The target is the beta sliding clamp of Gammaproteobacteria, possibly a single domain of it.

Target sequence: MMKFSISREALLRPLTLVAGVVERRQTLPVLSNVLIQVEGDQVSLTGTDLEVELIGRTVASQVDQAGAATVPARKLMDICKSLPDQSDIQLAVEEGRAVLRSGRSRFTLSTLPVAEFPNIEDADGS

Starting nanobody, numbered sequentially along its chain: QVQLVETGGGLVQPGGSLRLSCTASGFTISDRAMTWYRQAPGKQRELVAVIFHDGEDTNYTDSVRGRFTISRDNTKNMVYLQMNSLKPEDTAVYYCNVSGSSSWGQGTQVTVSS

Modelled complex:
């Protein structure tokens, strides 16, 4: 699946940007998640409420495996905010689960399938 | 104004137990992840335990997993840390905080010594 390392600040900046459209309670559970996509060393975070889509981009410090996943945005942001400044974060995603490691801390987050994340491009009738 | 008051620390023998309490004011904790940290002399503050907003998800640093339990009471705006099977390496000042805050309380001293 997806596995990469990134600094706390490099992850938190785009995450904070996209959190503005991620809603806490949804009839569509995946809208509480952020979509993370890793290609090369580029990391993209996408949040949406089906009317607005925000995309934040950043650079990983190391990519072990490219890919995509959706993770709970609020919990991911809370974890990042609770870690020391400039902490190194490793995020590894397997089916249904993401594991975040930083120093002696380890967190497990549920995931939802990337296929469930809405594609606003299909709604653009240009 | 965010304020956090930690209580319940003390001197305890190895293998003993303590229950720490954190009273939050200036905000409500019900929608927030709350975290216990500790800082031993000469060391950086480290994360000990997190309880997320839903109250069911918790996470612990590996050195305390299975021995410490974080909990919350949103009606009292309080967070707790039950510490069992205490070891000398648990000696530290313990702090609670809301995620992302730079506003810290005075902490409560826990000393584990025979």
């Amino acid at each position: 699946m997806m596995k990469f390392s990134i600094s706390r600040e490099a992850l938190l900046r785009p995450l904070t940007l996209v959190a503005g459209v991620v809603e806490r309670r949804q009839t569509l559970p995946v809208l509480s998640n952020v979509l993370i996509q890793v290609e090369g060393d580029q990391v993209s975070l996408t949040g949406t409420d089906l009317e607005v889509e925000l995309i934040g981009r950043t650079v990983a410090s190391q990519v072990d495996q490219a890919g995509a996943a959706t993770v709970p945005a609020r919990k991911l942001m809370d974890i990042c905010k609770s870690l020391p400044d400039q902490s190194d974060i490793q995020l590894a995603v397997e089916e249904g689960r993401a594991v975040l490691r930083s120093g002696r801390s380890r967190f497990t987050l549920s995931t939802l399938p990337v296929a469930e994340f809405p594609n606003i491009e299909d709604a653009d009738g240009s | 104004q965010v304020q956090l008051v930690e209580t319940g620390g003390g001197l305890v023998q190895p293998g003993g137990s303590l229950r720490l309490s954190c009273t939050a004011s200036g905000f409500t904790i019900s929608d927030r992840a709350m975290t216990w940290y500790r800082q031993a002399p000469g060391k950086q503050r480290e994360l000990v335990a997190v309880i997320f907003h839903d109250g069911e998800d918790t996470n612990y640093t590996d050195s305390v997993r299975g021995r410490f339990t974080i909990s919350r009471d949103n009606t009292k705006n309080m967070v707790y840390l039950q510490m069992n099977s205490l070891k000398p390496e648990d000696t530290a000042v313990y702090y609670c905080n809301v995620s992302g805050s730079s506003s810290w309380g005075q902490g409560t001293q826990v000393t584990v010594s025979s």

All structures and binding effects described here are model predictions, not experimental findings.

By the model's reckoning, the A33R/D57G/G100Q variant is a far weaker binder than the starting design. Originally, the binder's A33 in CDR1 rests against D78 on a target helix, D57 in CDR2 forms a salt bridge with target K75, and G100 in CDR3 grazes target K81. The variant cannot be placed reliably on the target. Crowding by the two larger side chains and loss of the salt bridge are both possible causes.

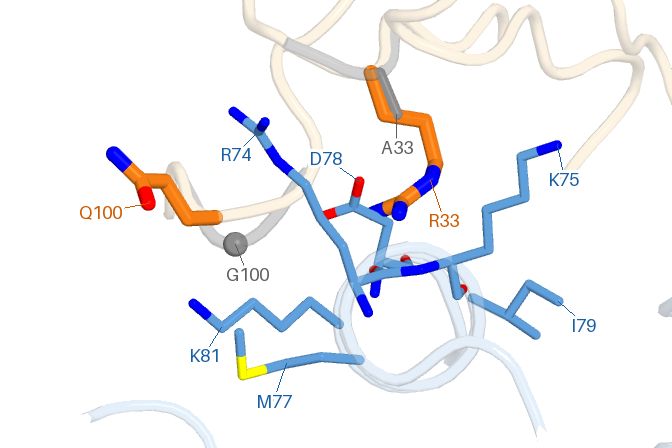
A33R and G100Q, overlaid on the earlier pose near target D78 and K81, with old side chains gray, new ones orange and target residues blue. Only one of the repeated predictions is pictured each time, with dashes for its possible hydrogen bonds; the description keeps to bonds found in a majority of the models.

Put simply, D57P/S99Q is predicted to leave the binder sticking about as tightly as before. Proline gives up the salt bridge and only brushes target K75 and T108, although the backbone of binder E56 gains a hydrogen bond to K75. In CDR3, S99 lies against target D78, and the longer glutamine also reaches K81. Gains and losses may cancel, and the starting design remains the current lead.

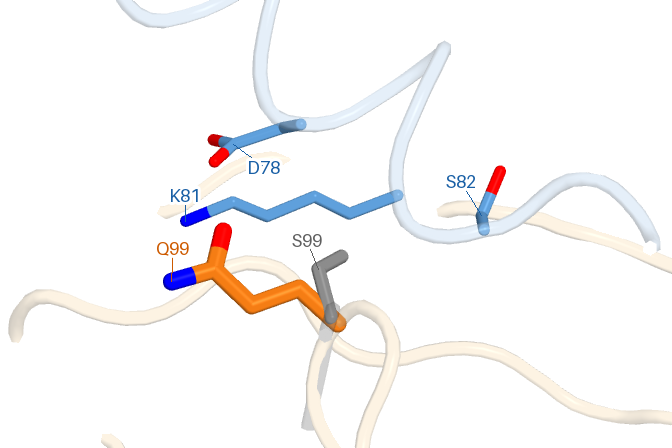
S99Q beside target D78, K81 and S82.

The A33V variant's predicted grip on the target is tighter than before. Valine meets target D78 as alanine does, but its two extra methyl groups probably fill the space better. The surrounding contacts also shift: the binder's framework Y37 reaches target P84, and S99 moves from target D78 to K81. The gain comes even though binder D54 loses its salt bridge to target K75 and binder R38 approaches the like-charged target R104. A33V becomes the current lead.

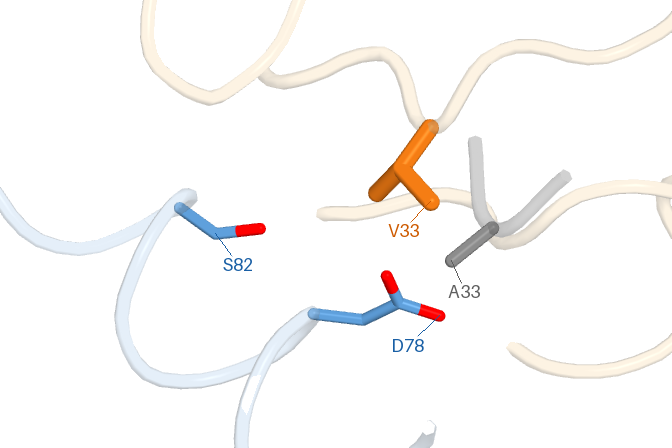
A33V with target D78 and S82.

For the D54E variant, we'd expect binding to be much weaker than the current lead's. Neither acid at this CDR2 position makes a lasting contact with the target. Binder Y37 loses touch with target P84, but that hardly explains so large a drop.

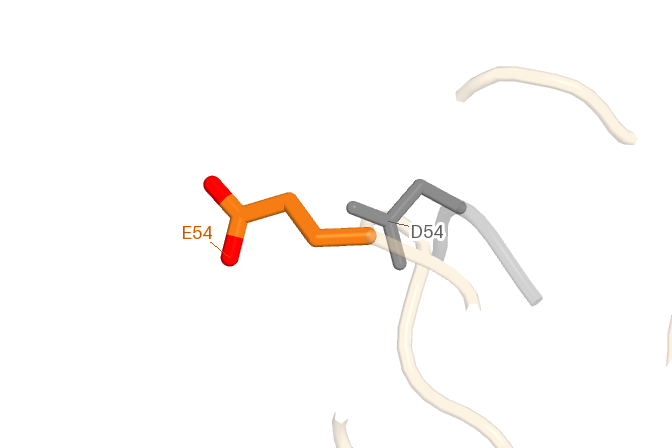
D54E, with no target residue close enough to be drawn.

The binder bearing D57L/S99N is predicted to fall far short of the current lead, and it has no dependable docked position. Leucine removes the salt bridge to target K75, while asparagine replaces a serine lying against target K81 and S82. D57P/S99Q gave up the same bridge at no net cost, so its loss may not be the whole explanation.

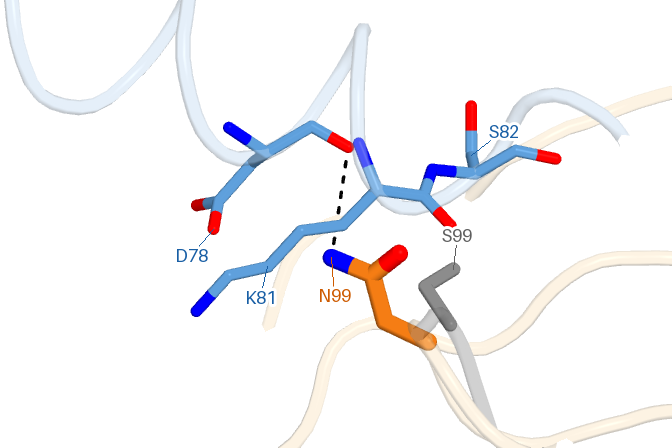
S99N near target D78, K81 and S82.

By the model's reckoning, H53L/D54E/S99N binds more strongly than the current lead. In CDR2, leucine gives up the hydrogen bond from H53 to target D78, and neither L53 nor E54 holds a steady contact. N99 keeps serine's contacts with target K81 and S82 and adds hydrogen bonds to the backbone of D78 and S82, while binder G100 loses its backbone bond to K81. The new amide is the likeliest source of the gain, though this variant does not isolate it. All three changes enter the current lead, including two that fared badly in other settings.

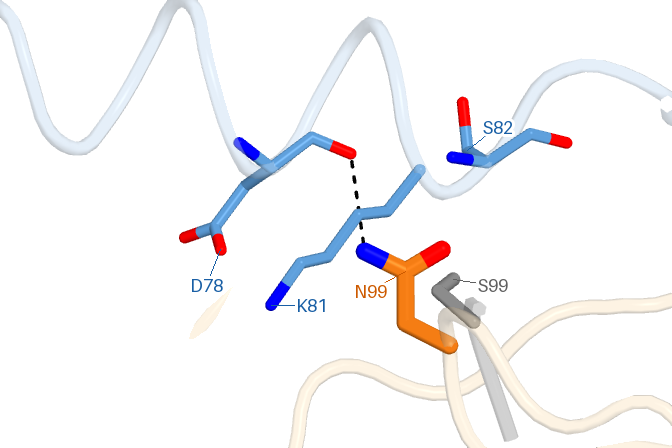
S99N alongside target D78, K81 and S82.

Put simply, F52S/N59K/N99K should make the binder stick far less tightly, according to the prediction. In the current lead, the ring of F52 in CDR2 spans target K75, D78, I79 and F107. N59, also in CDR2, bonds to the backbone of target R106 and leans on F107. The variant, for which no reliable complex emerges, removes the ring, replaces both bonding amides and adds positive charge facing a surface rich in lysine and arginine. Any of these could hurt.

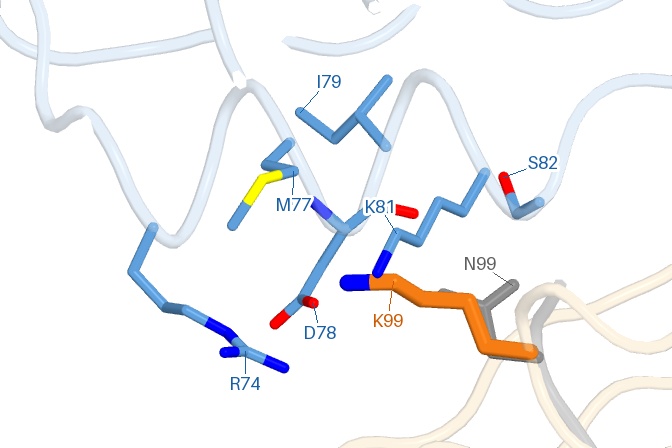
N99K, overlaid on the earlier pose near target D78, K81 and S82.

The T35Y/N59A/N99T variant's modelled grip is much looser than the current lead's, and its placement is uncertain. T35 in CDR1 just reaches target S82, so there may be little room for tyrosine. Alanine cannot make N59's side-chain hydrogen bond, and threonine lacks N99's amide. The separate costs are unknown.

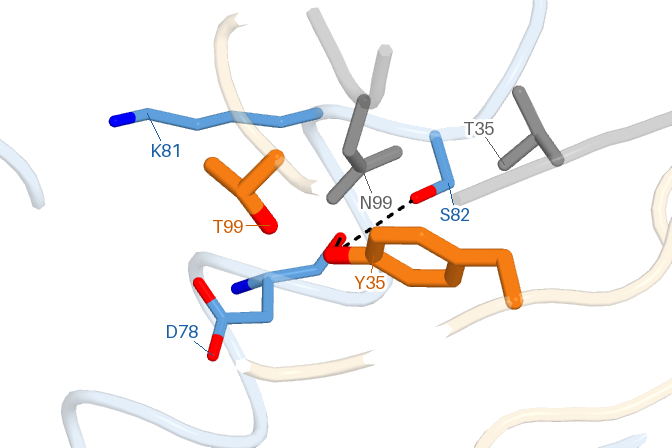
N99T and T35Y near target D78, K81 and S82.

For the N99S variant, we'd expect weaker binding than the current lead's. Serine still touches target S82, but loses the contact with K81 and the hydrogen bonds to the backbone of D78 and S82. Binder G100 regains its backbone bond to target K81, apparently without making up the difference. This single reversal shows that asparagine itself contributes, probably because its amide reaches backbone atoms that serine cannot.

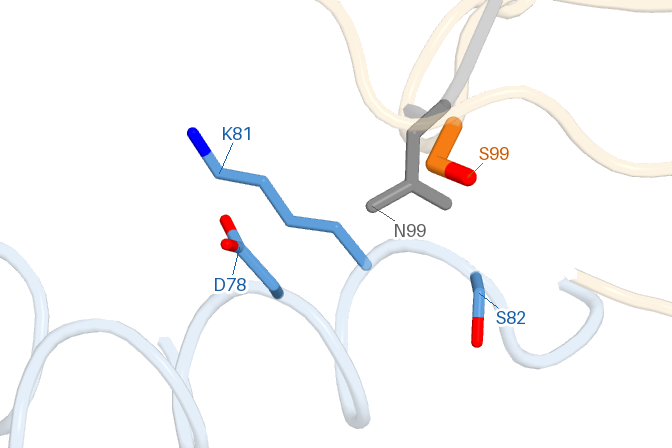
N99S next to target D78, K81 and S82.

The binder bearing V33A is predicted to underperform the current lead by a wide margin. Alanine still touches target D78, but binder V50 loses contact with target S82, and N99 loses its bond to that residue's backbone. Valine thus seems to help seat its neighbours against the helix. Exchanges in both directions now favor it over alanine.

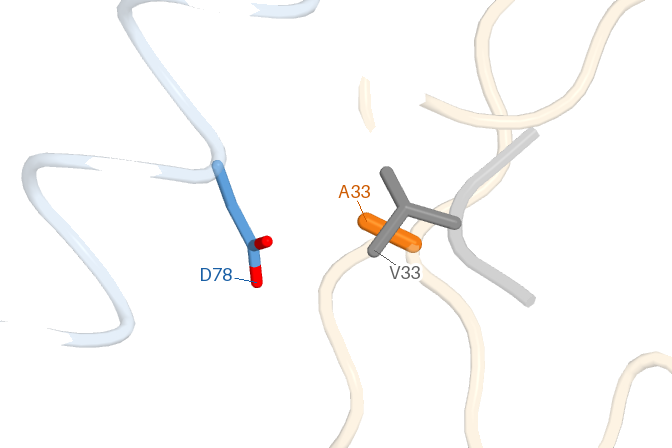
V33A beside target D78.

By the model's reckoning, N99E is a much weaker binder than the current lead. Glutamate stays against target K81, and its backbone bonds to target R8, but asparagine's bonds to the helix disappear. Binder D62 also loses a backbone bond with target R104. New contacts from binder V33 and T35 to target S82, and from G100 to K81, do not compensate. A carboxylate cannot donate hydrogen bonds to backbone carbonyls as an amide can, which may explain the loss.

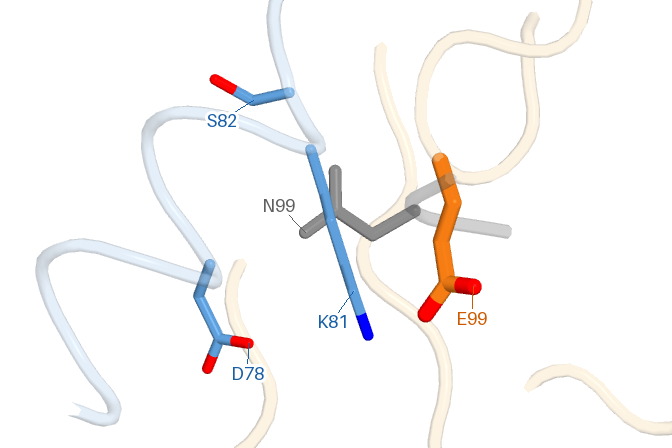
N99E with target D78, K81 and S82.

Put simply, N59D/N99R is expected to make the binder stick much less tightly, and the model finds no convincing way to dock it. Aspartate keeps N59's shape but loses its donor group, which may be needed at the backbone of target R106. Arginine puts a long, positive side chain beside target K81 in place of N99's compact amide. Either change could be responsible.

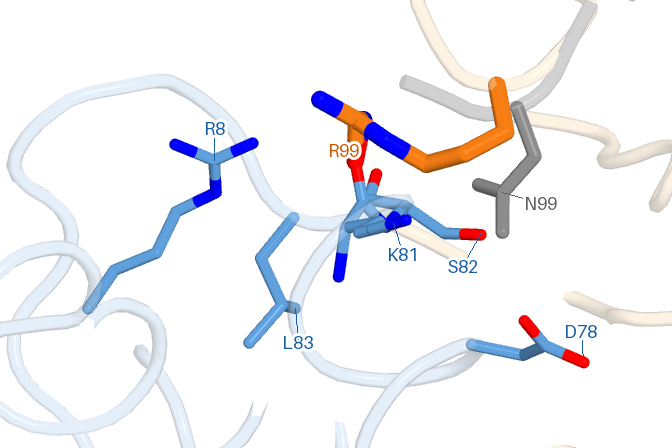
N99R near target R8, D78, K81, S82 and L83.

The D31T/D57P variant's computed grip is tighter than the current lead's. At position 31 in CDR1, neither residue has a steady contact. Proline surrenders D57's salt bridge and only skims target K75, but the neighbouring binder E56 now pairs with that lysine. The gain comes despite E56 nearing the acidic target D78 and binder V50 leaving target S82. Proline restricts the backbone and may orient E56, although its effect cannot be separated from that of D31T. Both changes are carried into the current lead.

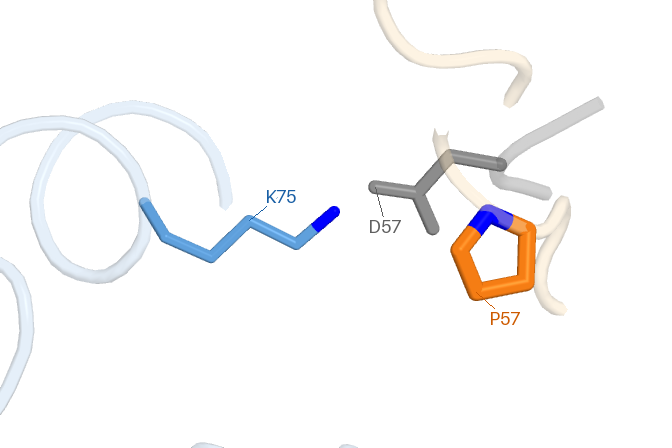
D57P beside target K75.

For the N99D/G100Q variant, we'd expect far weaker binding than the current lead's, with no trustworthy binding geometry. Aspartate matches asparagine in size but cannot donate its hydrogen bonds to the target helix. G100 has no lasting contact, yet glutamine there could crowd the interface or restrict CDR3. The result fits a need for the amide at 99 without proving it.

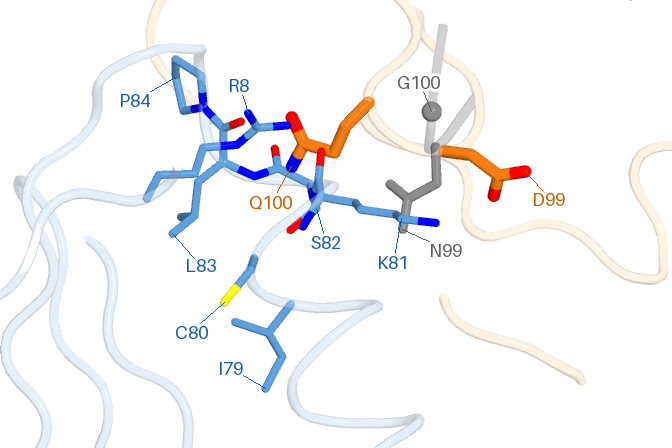
G100Q and N99D, overlaid on the earlier pose near target K81, S82, L83 and P84.

The binder bearing F52S/P57R/N99R is predicted to do much worse than the current lead and does not settle into a credible complex. Serine removes F52's broad contact with the target's helix and F107, while the arginines bring positive charge near target K75 and K81. Lost packing, repulsion and the loss of N99's bonds could all contribute.

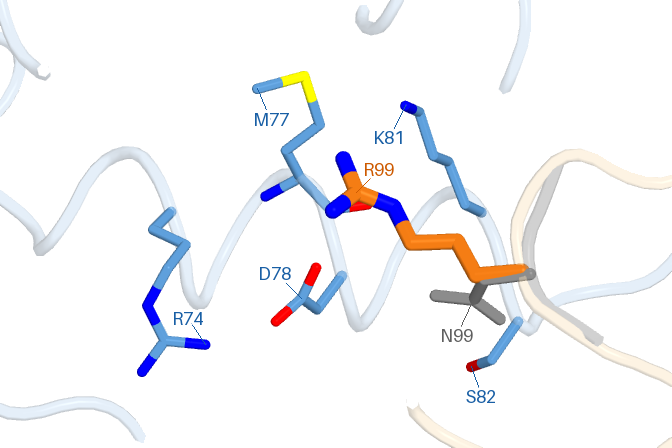
N99R, overlaid on the earlier pose near target D78, K81 and S82.

By the model's reckoning, F52L/L53H is a far weaker binder than the current lead, with its position on the target unresolved. L53 only grazes target R74, and histidine occupied this site in earlier designs that docked. Suspicion therefore falls more on F52L: leucine is hydrophobic but may not cover target I79 and F107 as a flat ring does. Neither change is tested alone.

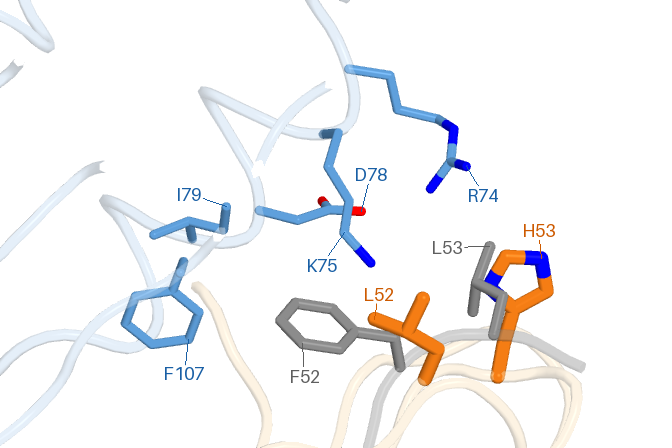
F52L and L53H, overlaid on the earlier pose near target R74, K75, D78, I79 and F107.

Put simply, T35G/L53Q/N99Y makes the binder stick far less tightly in the model, which cannot place it with any certainty. T35 and L53 have only glancing contacts, with target S82 and R74 respectively. Tyrosine replaces the closely bonded N99 with a bulky ring, making it the obvious suspect, though glycine at 35 might also destabilize the nanobody's fold.

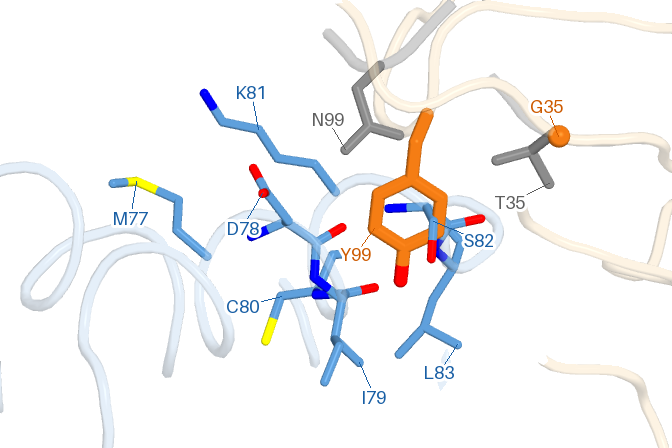
N99Y and T35G, overlaid on the earlier pose near target D78, K81 and S82.

The V50P variant's predicted grip is looser than the current lead's. Both valine and proline at this CDR2 position lie against target F107, and binder E56 even moves away from the like-charged target D78. The contacts do not explain the decline. Proline lacks a backbone NH and may distort the strand that carries it.

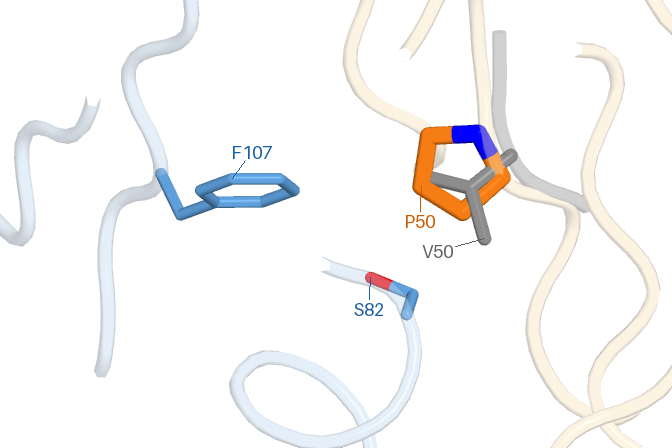
V50P with target S82 and F107.

For the E56R variant, we'd expect binding to be much weaker than the current lead's. Glutamate in CDR2 forms salt bridges with target R74 and K75 while tolerating the nearby D78. Arginine pairs with D78 instead, but gives up the bridges to both basic residues. This part of the helix appears to favor an acidic partner overall.

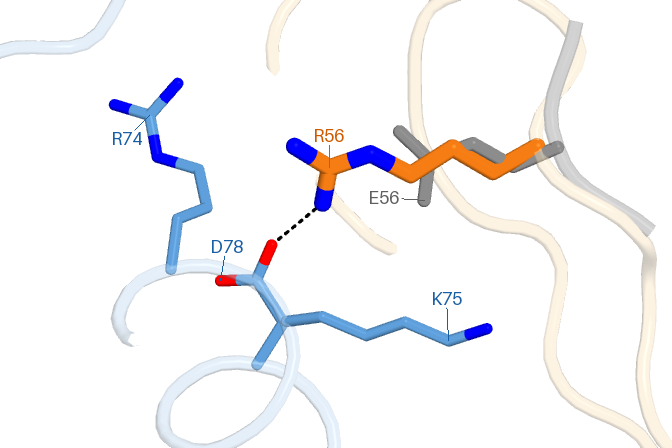
E56R facing target R74, K75 and D78.

The best design overall carries D31T/A33V/H53L/D54E/D57P/S99N. It is predicted to bind far more strongly than the starting nanobody, and its interface is modelled with confidence.

Final sequence: QVQLVETGGGLVQPGGSLRLSCTASGFTISTRVMTWYRQAPGKQRELVAVIFLEGEPTNYTDSVRGRFTISRDNTKNMVYLQMNSLKPEDTAVYYCNVNGSSSWGQGTQVTVSS

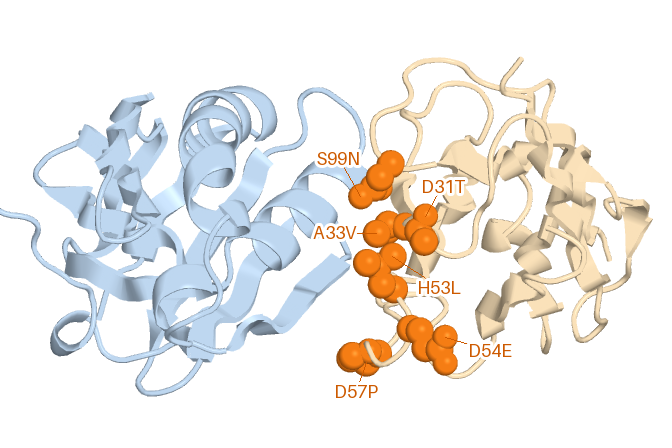
The final complex, with the target pale blue, the binder pale orange and the side chains that differ from the start shown as orange spheres.

The predictions favor a binder that fits closely along the target helix from R74 to S82 and extends onto the strand at R106 and F107. Single changes give the clearest support to valine at binder position 33 against target D78, asparagine at 99 bonding to the helix backbone, glutamate at 56 pairing with target R74 and K75, and valine rather than proline at 50 against target F107. An aromatic ring at 52 and an amide at 59 also appear favored, although they are only ever replaced alongside other changes. Proline at 57 is compatible with the E56 salt bridges, while the individual value of T31, L53 and E54 remains unclear.

The binder's framework supplies the rest of the modelled interface and is never varied. Y37 and L47 cover target S82 to P84, E46 and D62 form salt bridges with target R104 and R106 respectively, and T61 bonds to the backbone of R104.

The predictions argue against shrinking V33, reversing the charge at 56, or putting a shorter or charged side chain at 99. Variants that add lysine or arginine facing this largely basic surface consistently fare poorly, as do those that remove the F52 ring. What the models favor here is snug packing, neutral amides that reach the target's backbone, and acids placed where they can meet its basic side chains.